The target was an HPr domain-containing protein from Alphaproteobacteria.

Target sequence: MSDTQPTGSPNAQGADGPLTRELQIVNKKGLHARASAKFVQCVERFQSQVTVTRANETVGGTSIMGLMMLAAAPGTTITVVAKGKDAAQAMDAIAALVSGRFGEEE

Starting minibinder: EEEEEEEEEGEGDDGDDDEARRRFRYFMRQALRIIRETLEEDGDPDEVREIAELLVRDAREEYRRIFRD

Predicted structure:
Amino acid sequence: MSDTQPTGSPNAQGADGPLTRELQIVNKKGLHARASAKFVQCVERFQSQVTVTRANETVGGTSIMGLMMLAAAPGTTITVVAKGKDAAQAMDAIAALVSGRFGEEE
Amino acid sequence: EEEEEEEEEGEGDDGDDDEARRRFRYFMRQALRIIRETLEEDGDPDEVREIAELLVRDAREEYRRIFRD
Repeated sequence: MSDTQPTGSPNAQGADGPLTRELQIVNKKGLHARASAKFVQCVERFQSQVTVTRANETVGGTSIMGLMMLAAAPGTTITVVAKGKDAAQAMDAIAALVSGRFGEEE
Repeated sequence: EEEEEEEEEGEGDDGDDDEARRRFRYFMRQALRIIRETLEEDGDPDEVREIAELLVRDAREEYRRIFRD
């Protein structure tokens, strides 16, 4: 019954403003096919819209081809924007996936 | 030195159908390359299928974007 923060939060980035984070690619292969698929599958667990930007190219977080075409190599940074009712949870999961090397040993 | 893609080089002029078919063929060629490369990386067949399904989904959306009115 308590809905202290049901949707967007004024204490975040204005009303229902999107969340933005810069994440560094740390797995050896970067956003190759498997990593991109895991990214898409992670995003699809949430009800938030996600976009990813690198080098002035923005793609949807649910597009495996778009993510691969960003060609984000190790050491590069992607900017992730999440907007929606569970955007904070989505962003946390995405950040953990990226920092965890998409579950890859390298 | 420039490539041969001076944009609008002269294939079917600027008709949406001809350019759309070229763009879609290019998209599909990239998707097939990705699937082959994933198989060569010791990919589990189930993983390859999942990647292919995501690529097919992208292709369907690209097709609708390209061939819409």

Every structure and binding outcome here was predicted by computation, and none was measured in an assay.

## Round 1

With I34T, E41F and L54I, the binder was predicted to hold the target less firmly, so the starting design remained our template. The binder's Glu41 had formed salt bridges with the target's Lys29 and Arg34, whereas phenylalanine could only rest against Arg34. Thr34 traded the target's Met65 for Ala33, and Ile54 lost its Ala37. Both charge pairing and hydrophobic fit may have suffered.

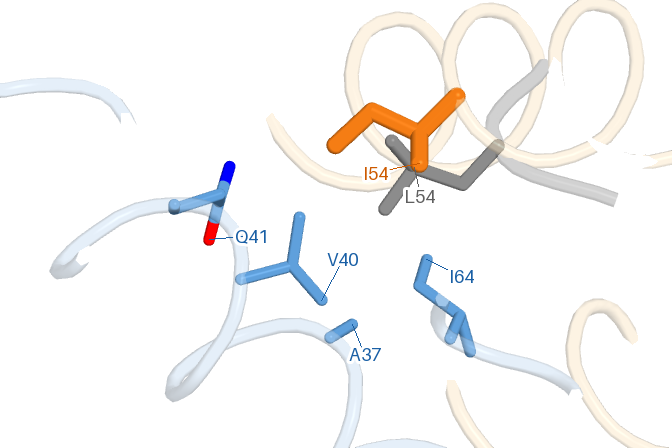
L54I beside the target's Ala37, Val40 and Ile64, with the old side chain gray, the new one orange and target residues blue. Dashes in these pictures mark polar contacts in a single prediction; the text counts only contacts that most of the models share.

## Round 2

Introducing E41Y, I51Y and D58L sharply lowered predicted affinity, leaving no reliable binding arrangement. The binder's Ile51 had nestled against the target's Ala33, Arg34 and Ile64, where tyrosine may be too bulky. Leucine, meanwhile, could not replace Asp58's hydrogen bonds to the target's Ser63 and the backbone of Ile64 and Met65.

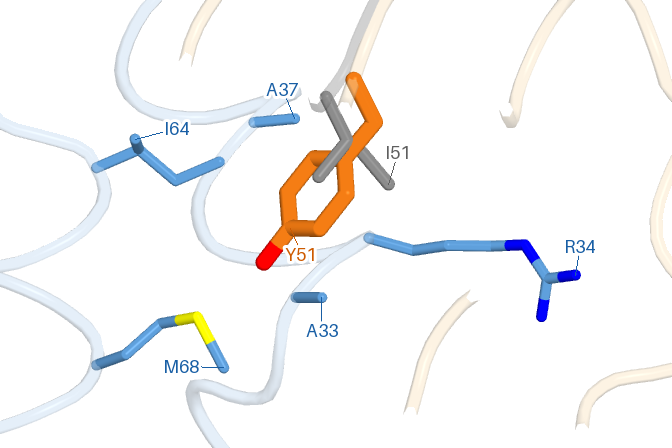
I51Y laid onto the template's pose, near the target's Ala33, Arg34 and Ile64.

## Round 3

Under D44T, E50K and L55I, modelled binding was essentially unaffected, and we kept the template. The binder's new Lys50 lay against the target's Gln41 and paired with its Glu44, but Ile55 only grazed the target's Ile64, which leucine had pressed against. Thr44 made no lasting contact. Perhaps gain and loss cancelled.

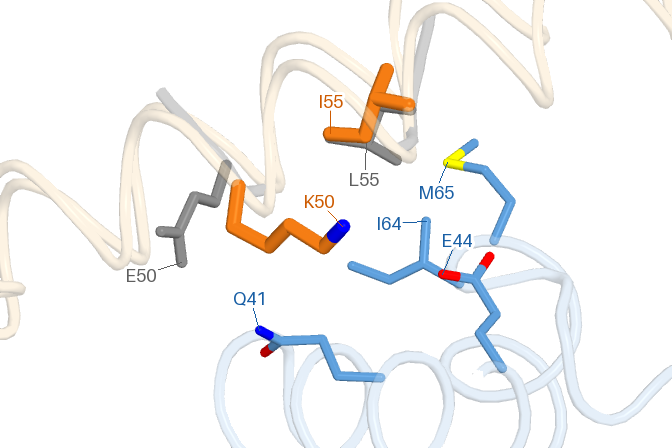
L55I and E50K with the target's Gln41, Glu44, Ile64 and Met65.

## Round 4

With E50L, L54E and R57Q, the predicted hold was far weaker, and no dependable pose emerged. The binder's Leu54 had covered the target's Ala37, Val40 and Ile64, a greasy patch probably unsuited to glutamate. Glutamine also lacked the charge behind Arg57's salt bridge to the target's Glu44.

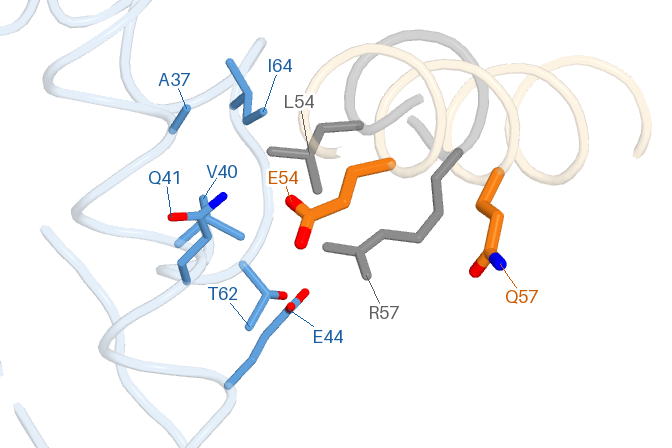
L54E and R57Q near the target's Ala37, Val40, Glu44 and Ile64.

## Round 5

Introducing M28V and R68L raised predicted affinity, and this variant became the template. Neither binder position touched the target consistently, before or after, so contacts did not explain the gain. An effect on the binder's own helices was one possibility.

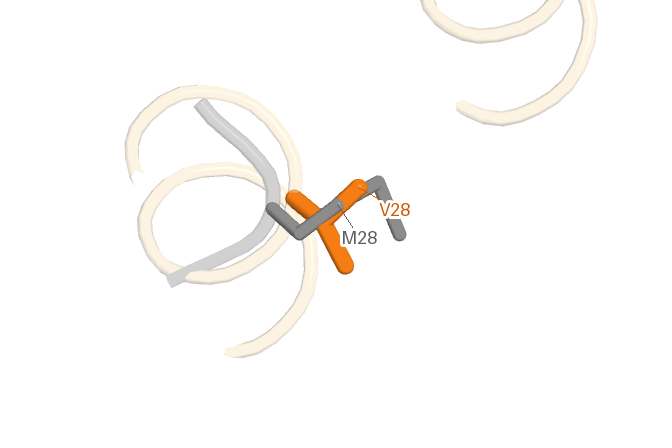
M28V, with no target residue close enough to draw.

## Round 6

Under F27W, I34V and D58K, computed binding was much worse. The binder's Trp27 still met the target's Met65, while Val34 left it for Ala33 and Ile64. Look at position 58, though. Aspartate had accepted hydrogen bonds from the target's Ser63 and neighbouring backbone, which a lysine side chain cannot do. Lys58 reached the target's Glu44 and Thr62 instead, apparently a poor exchange.

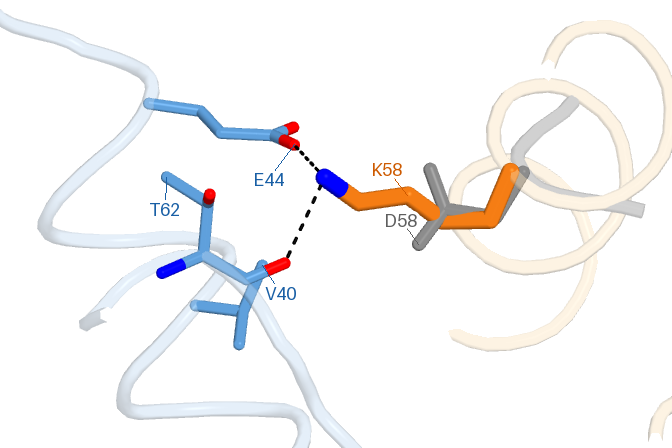
D58K near the target's Val40, Glu44 and Thr62, with the old binder laid onto the new pose.

## Round 7

With Q30E, I51A and L55Q, the binder was expected to hold far less firmly, and its placement became uncertain. Its Gln30, Ile51 and Leu55 had together covered the target's Ala33, Ile64 and Met65. Adding charge, shrinking a side chain and adding polarity probably stripped away too much hydrophobic contact.

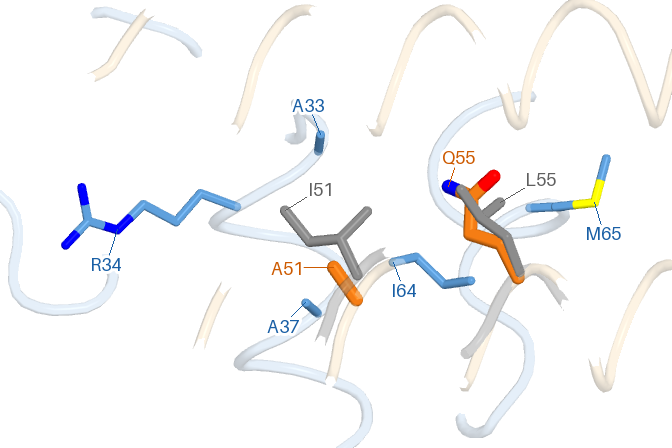
I51A and L55Q near the target's Ala33, Ile64 and Met65.

## Round 8

Introducing E47R, E50R and I51Y cut predicted affinity steeply, again without a trustworthy pose. The binder's Glu47 had paired with the target's Arg34, so arginine there would face a like charge. Tyrosine at 51 had now appeared in two heavy losses, though never alone.

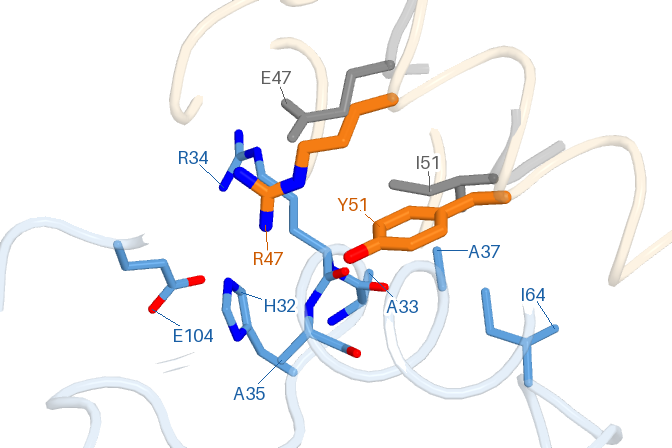
I51Y and E47R laid onto the template's pose, near the target's Ala33, Arg34 and Ile64.

## Round 9

Under I34F, E50T and L54V, predicted binding was far worse, and the complex could not be modelled with confidence. The binder's Ile34 had fitted against the target's Met65 and Met68, where phenylalanine might crowd. Valine might be too short to replace Leu54 across the target's Ala37, Val40 and Ile64. The binder's Glu50 had only brushed the target's Gln41.

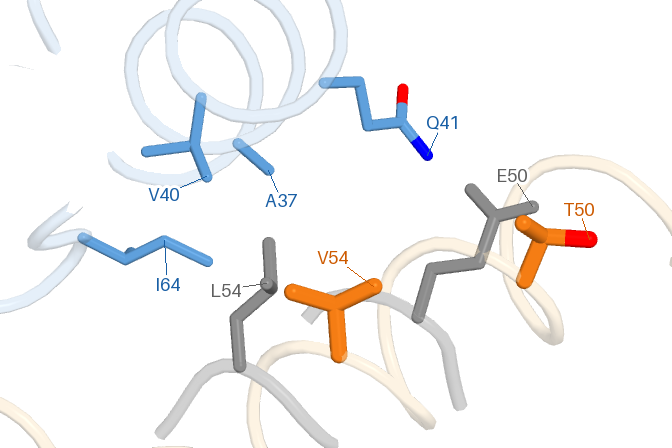
L54V and E50T near the target's Val40, Gln41 and Ile64.

## Round 10

With T38I, E41K and D42W, the modelled hold weakened greatly. Binder position 38 stayed marginal, and 42 made no stable contact either way. The clearest change was at 41, where lysine erased the salt bridge to the target's Lys29 and may have repelled it.

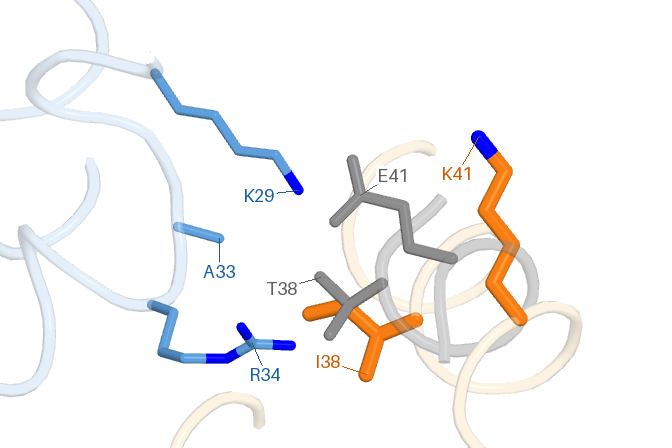
T38I and E41K near the target's Lys29, Ala33 and Arg34.

## Round 11

Introducing F27L, E37R and D42T kept predicted affinity about level, and the template stood. The binder's Leu27 rested on the target's Met65 as phenylalanine had, suggesting that an aromatic ring was dispensable here. The other two positions stayed out of regular contact.

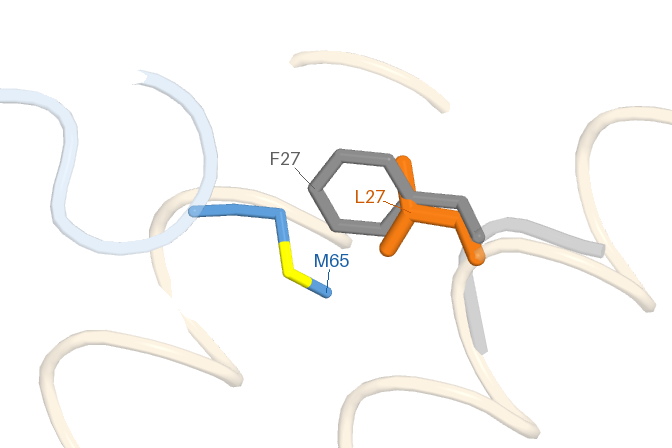
F27L beside the target's Met65.

## Round 12

Under E6R, R21A and I66L, computed binding was better, and we carried all three forward. None of these binder positions engaged the target steadily in either design. Alanine and leucine both suit helices, so the fold may have benefited, but the contacts offered no explanation.

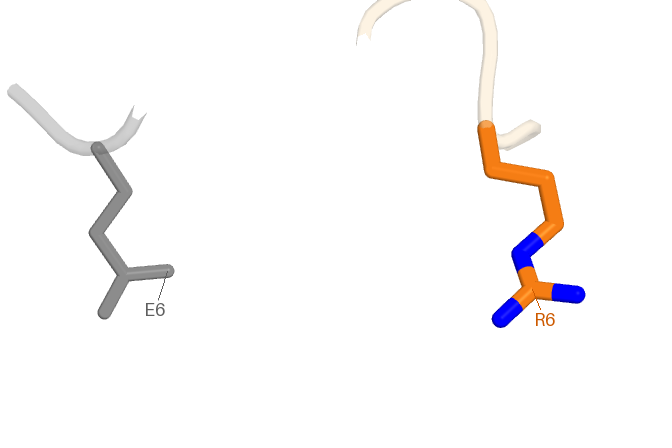
E6R, with the old binder laid onto the new pose and no target residue close enough to draw.

## Round 13

With A31I and D58H, the binder was predicted to hold much less firmly, and its pose shifted. Its Ile31 lost alanine's light touch on the target's Met65. His58 hydrogen-bonded to the target's Glu44 and leaned on Ile64, but aspartate's bonds to Ser63 and the backbone were gone. As with lysine, new contacts seemed unable to replace that anchor.

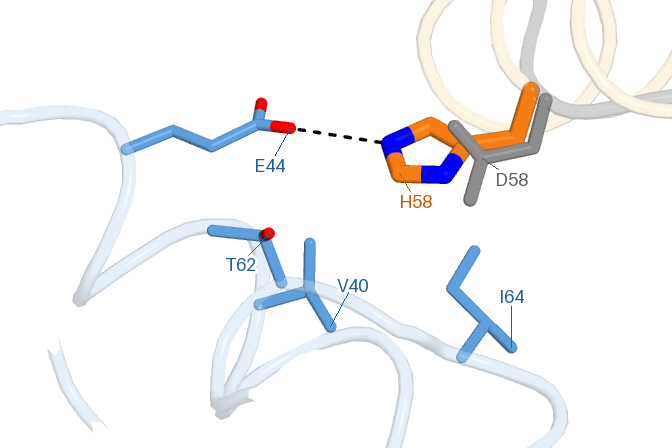
D58H near the target's Glu44, Thr62 and Ile64, with the old binder laid onto the new pose.

## Round 14

Introducing D14L, Q30K and E50T raised predicted affinity, giving us a new template. The binder's Gln30 had met only the target's Met65, while Lys30 also reached Met69, plausibly using its long hydrocarbon stem. Thr50 sat against the target's Gln41, replacing glutamate's hydrogen bond, and Leu14 made no steady contact. No mutation could be credited alone, but Thr50's presence here suggested that its companions had caused the loss in round 9.

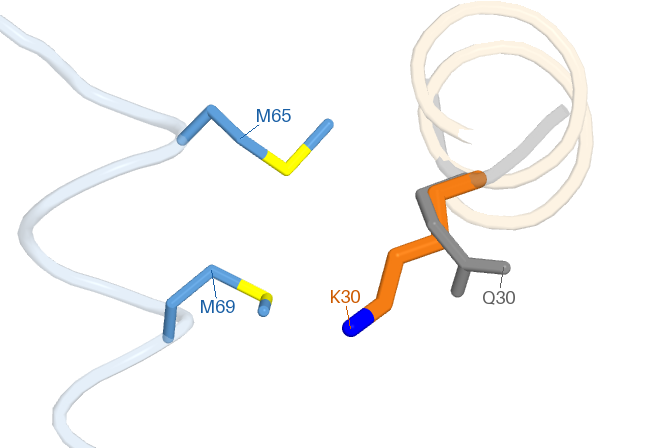
Q30K beside the target's Met65 and Met69.

## Round 15

Under A31S, T38H and D69Q, modelled binding was worse. The binder's Ser31 skimmed the target's Met65 as alanine had, His38 grazed the target's Arg34 as well as Ala33, and Gln69 stayed clear. Elsewhere, the binder's Asp58 lost its packing against Met65. These small changes gave no clear cause.

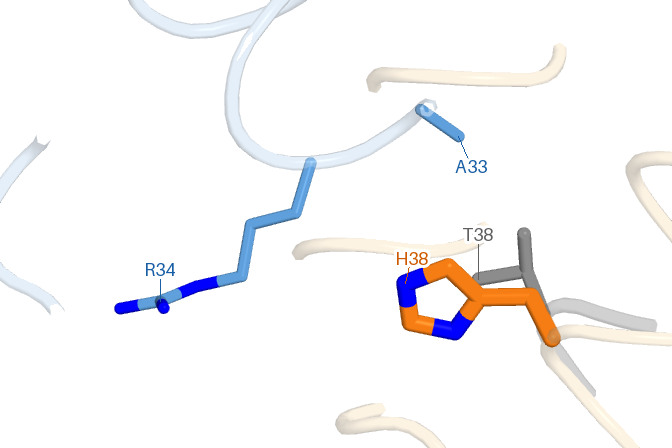
T38H near the target's Ala33 and Arg34.

## Round 16

With D18A, L32I and T38H, the predicted hold was weaker. Binder positions 18 and 32 had no regular contacts. His38 now pressed on the target's Arg34, where threonine had only brushed Ala33, but the binder's Lys30 lost the target's Met69. Two losses sharing histidine cast suspicion on it without isolating it.

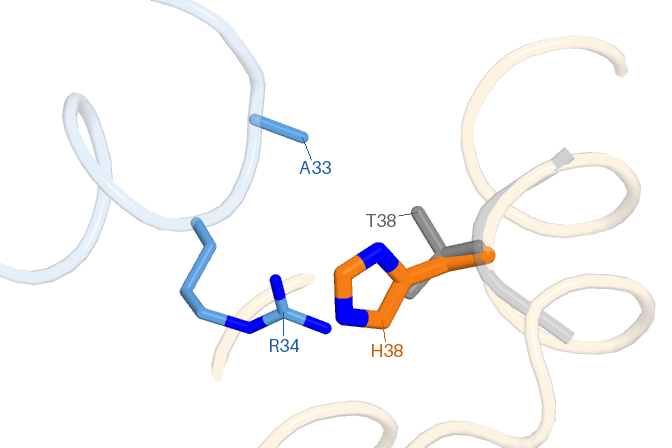
T38H beside the target's Ala33 and Arg34.

## Round 17

Introducing F27L and E53R lowered predicted affinity, so the template stayed. The binder's Leu27 kept the target's Met65 and position 53 remained out of steady contact, but Lys30 again lost the target's Met69. Since F27L had been tolerated in round 11, E53R or the changed background might have been responsible.

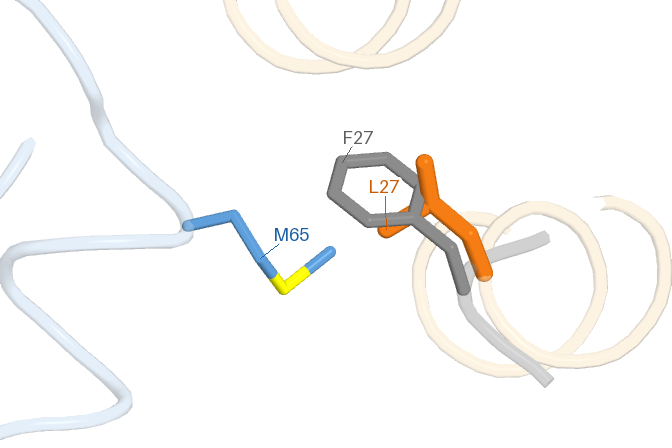
F27L next to the target's Met65.

## What the target wanted

The best design came from round 14. It carried E6R, D14L, R21A, M28V, Q30K, E50T, I66L and R68L, and was predicted to bind far better than the start, with a confidently modelled interface.

Final sequence: EEEEEREEEGEGDLGDDDEAARRFRYFVRKALRIIRETLEEDGDPDEVRTIAELLVRDAREEYRRLFLD

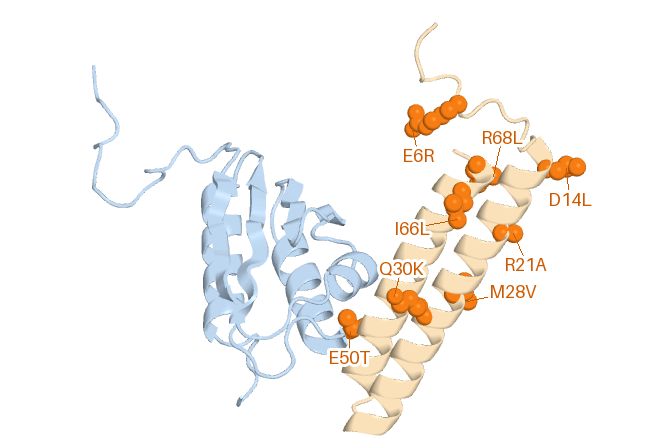
The final complex, with the target pale blue, the binder pale orange and side chains that differ from the start as orange spheres.

So what should you take away? Mutations always came in groups, and six of the eight we kept made no steady target contact, so single-position lessons remain inferences.

The predictions favored a well-fitted hydrophobic core. The binder's Ile51, Leu54 and Leu55 surrounded the target's Ile64, with Ile51 also meeting Ala33 and Leu54 meeting Ala37 and Val40. The binder's Phe27, Ile34 and the stem of Lys30 covered the target's Met65, with the latter two extending to Met68 and Met69, respectively.

They also favored specific polar partners. The binder's Asp58 accepted hydrogen bonds from the target's Ser63 and the backbone of Ile64 and Met65, and every variant replacing it fared far worse. The binder's Glu41 and Glu47 faced the target's Lys29 and Arg34, while its Arg57 engaged Glu44 and the Thr62 backbone. Binder position 50, beside the target's Gln41, accommodated glutamate, lysine or threonine.

The predictions argued against replacing Asp58, putting positive charge at binder positions 41 or 47, making 34, 51 or 54 bulkier, smaller or polar, and, more tentatively, placing histidine at 38.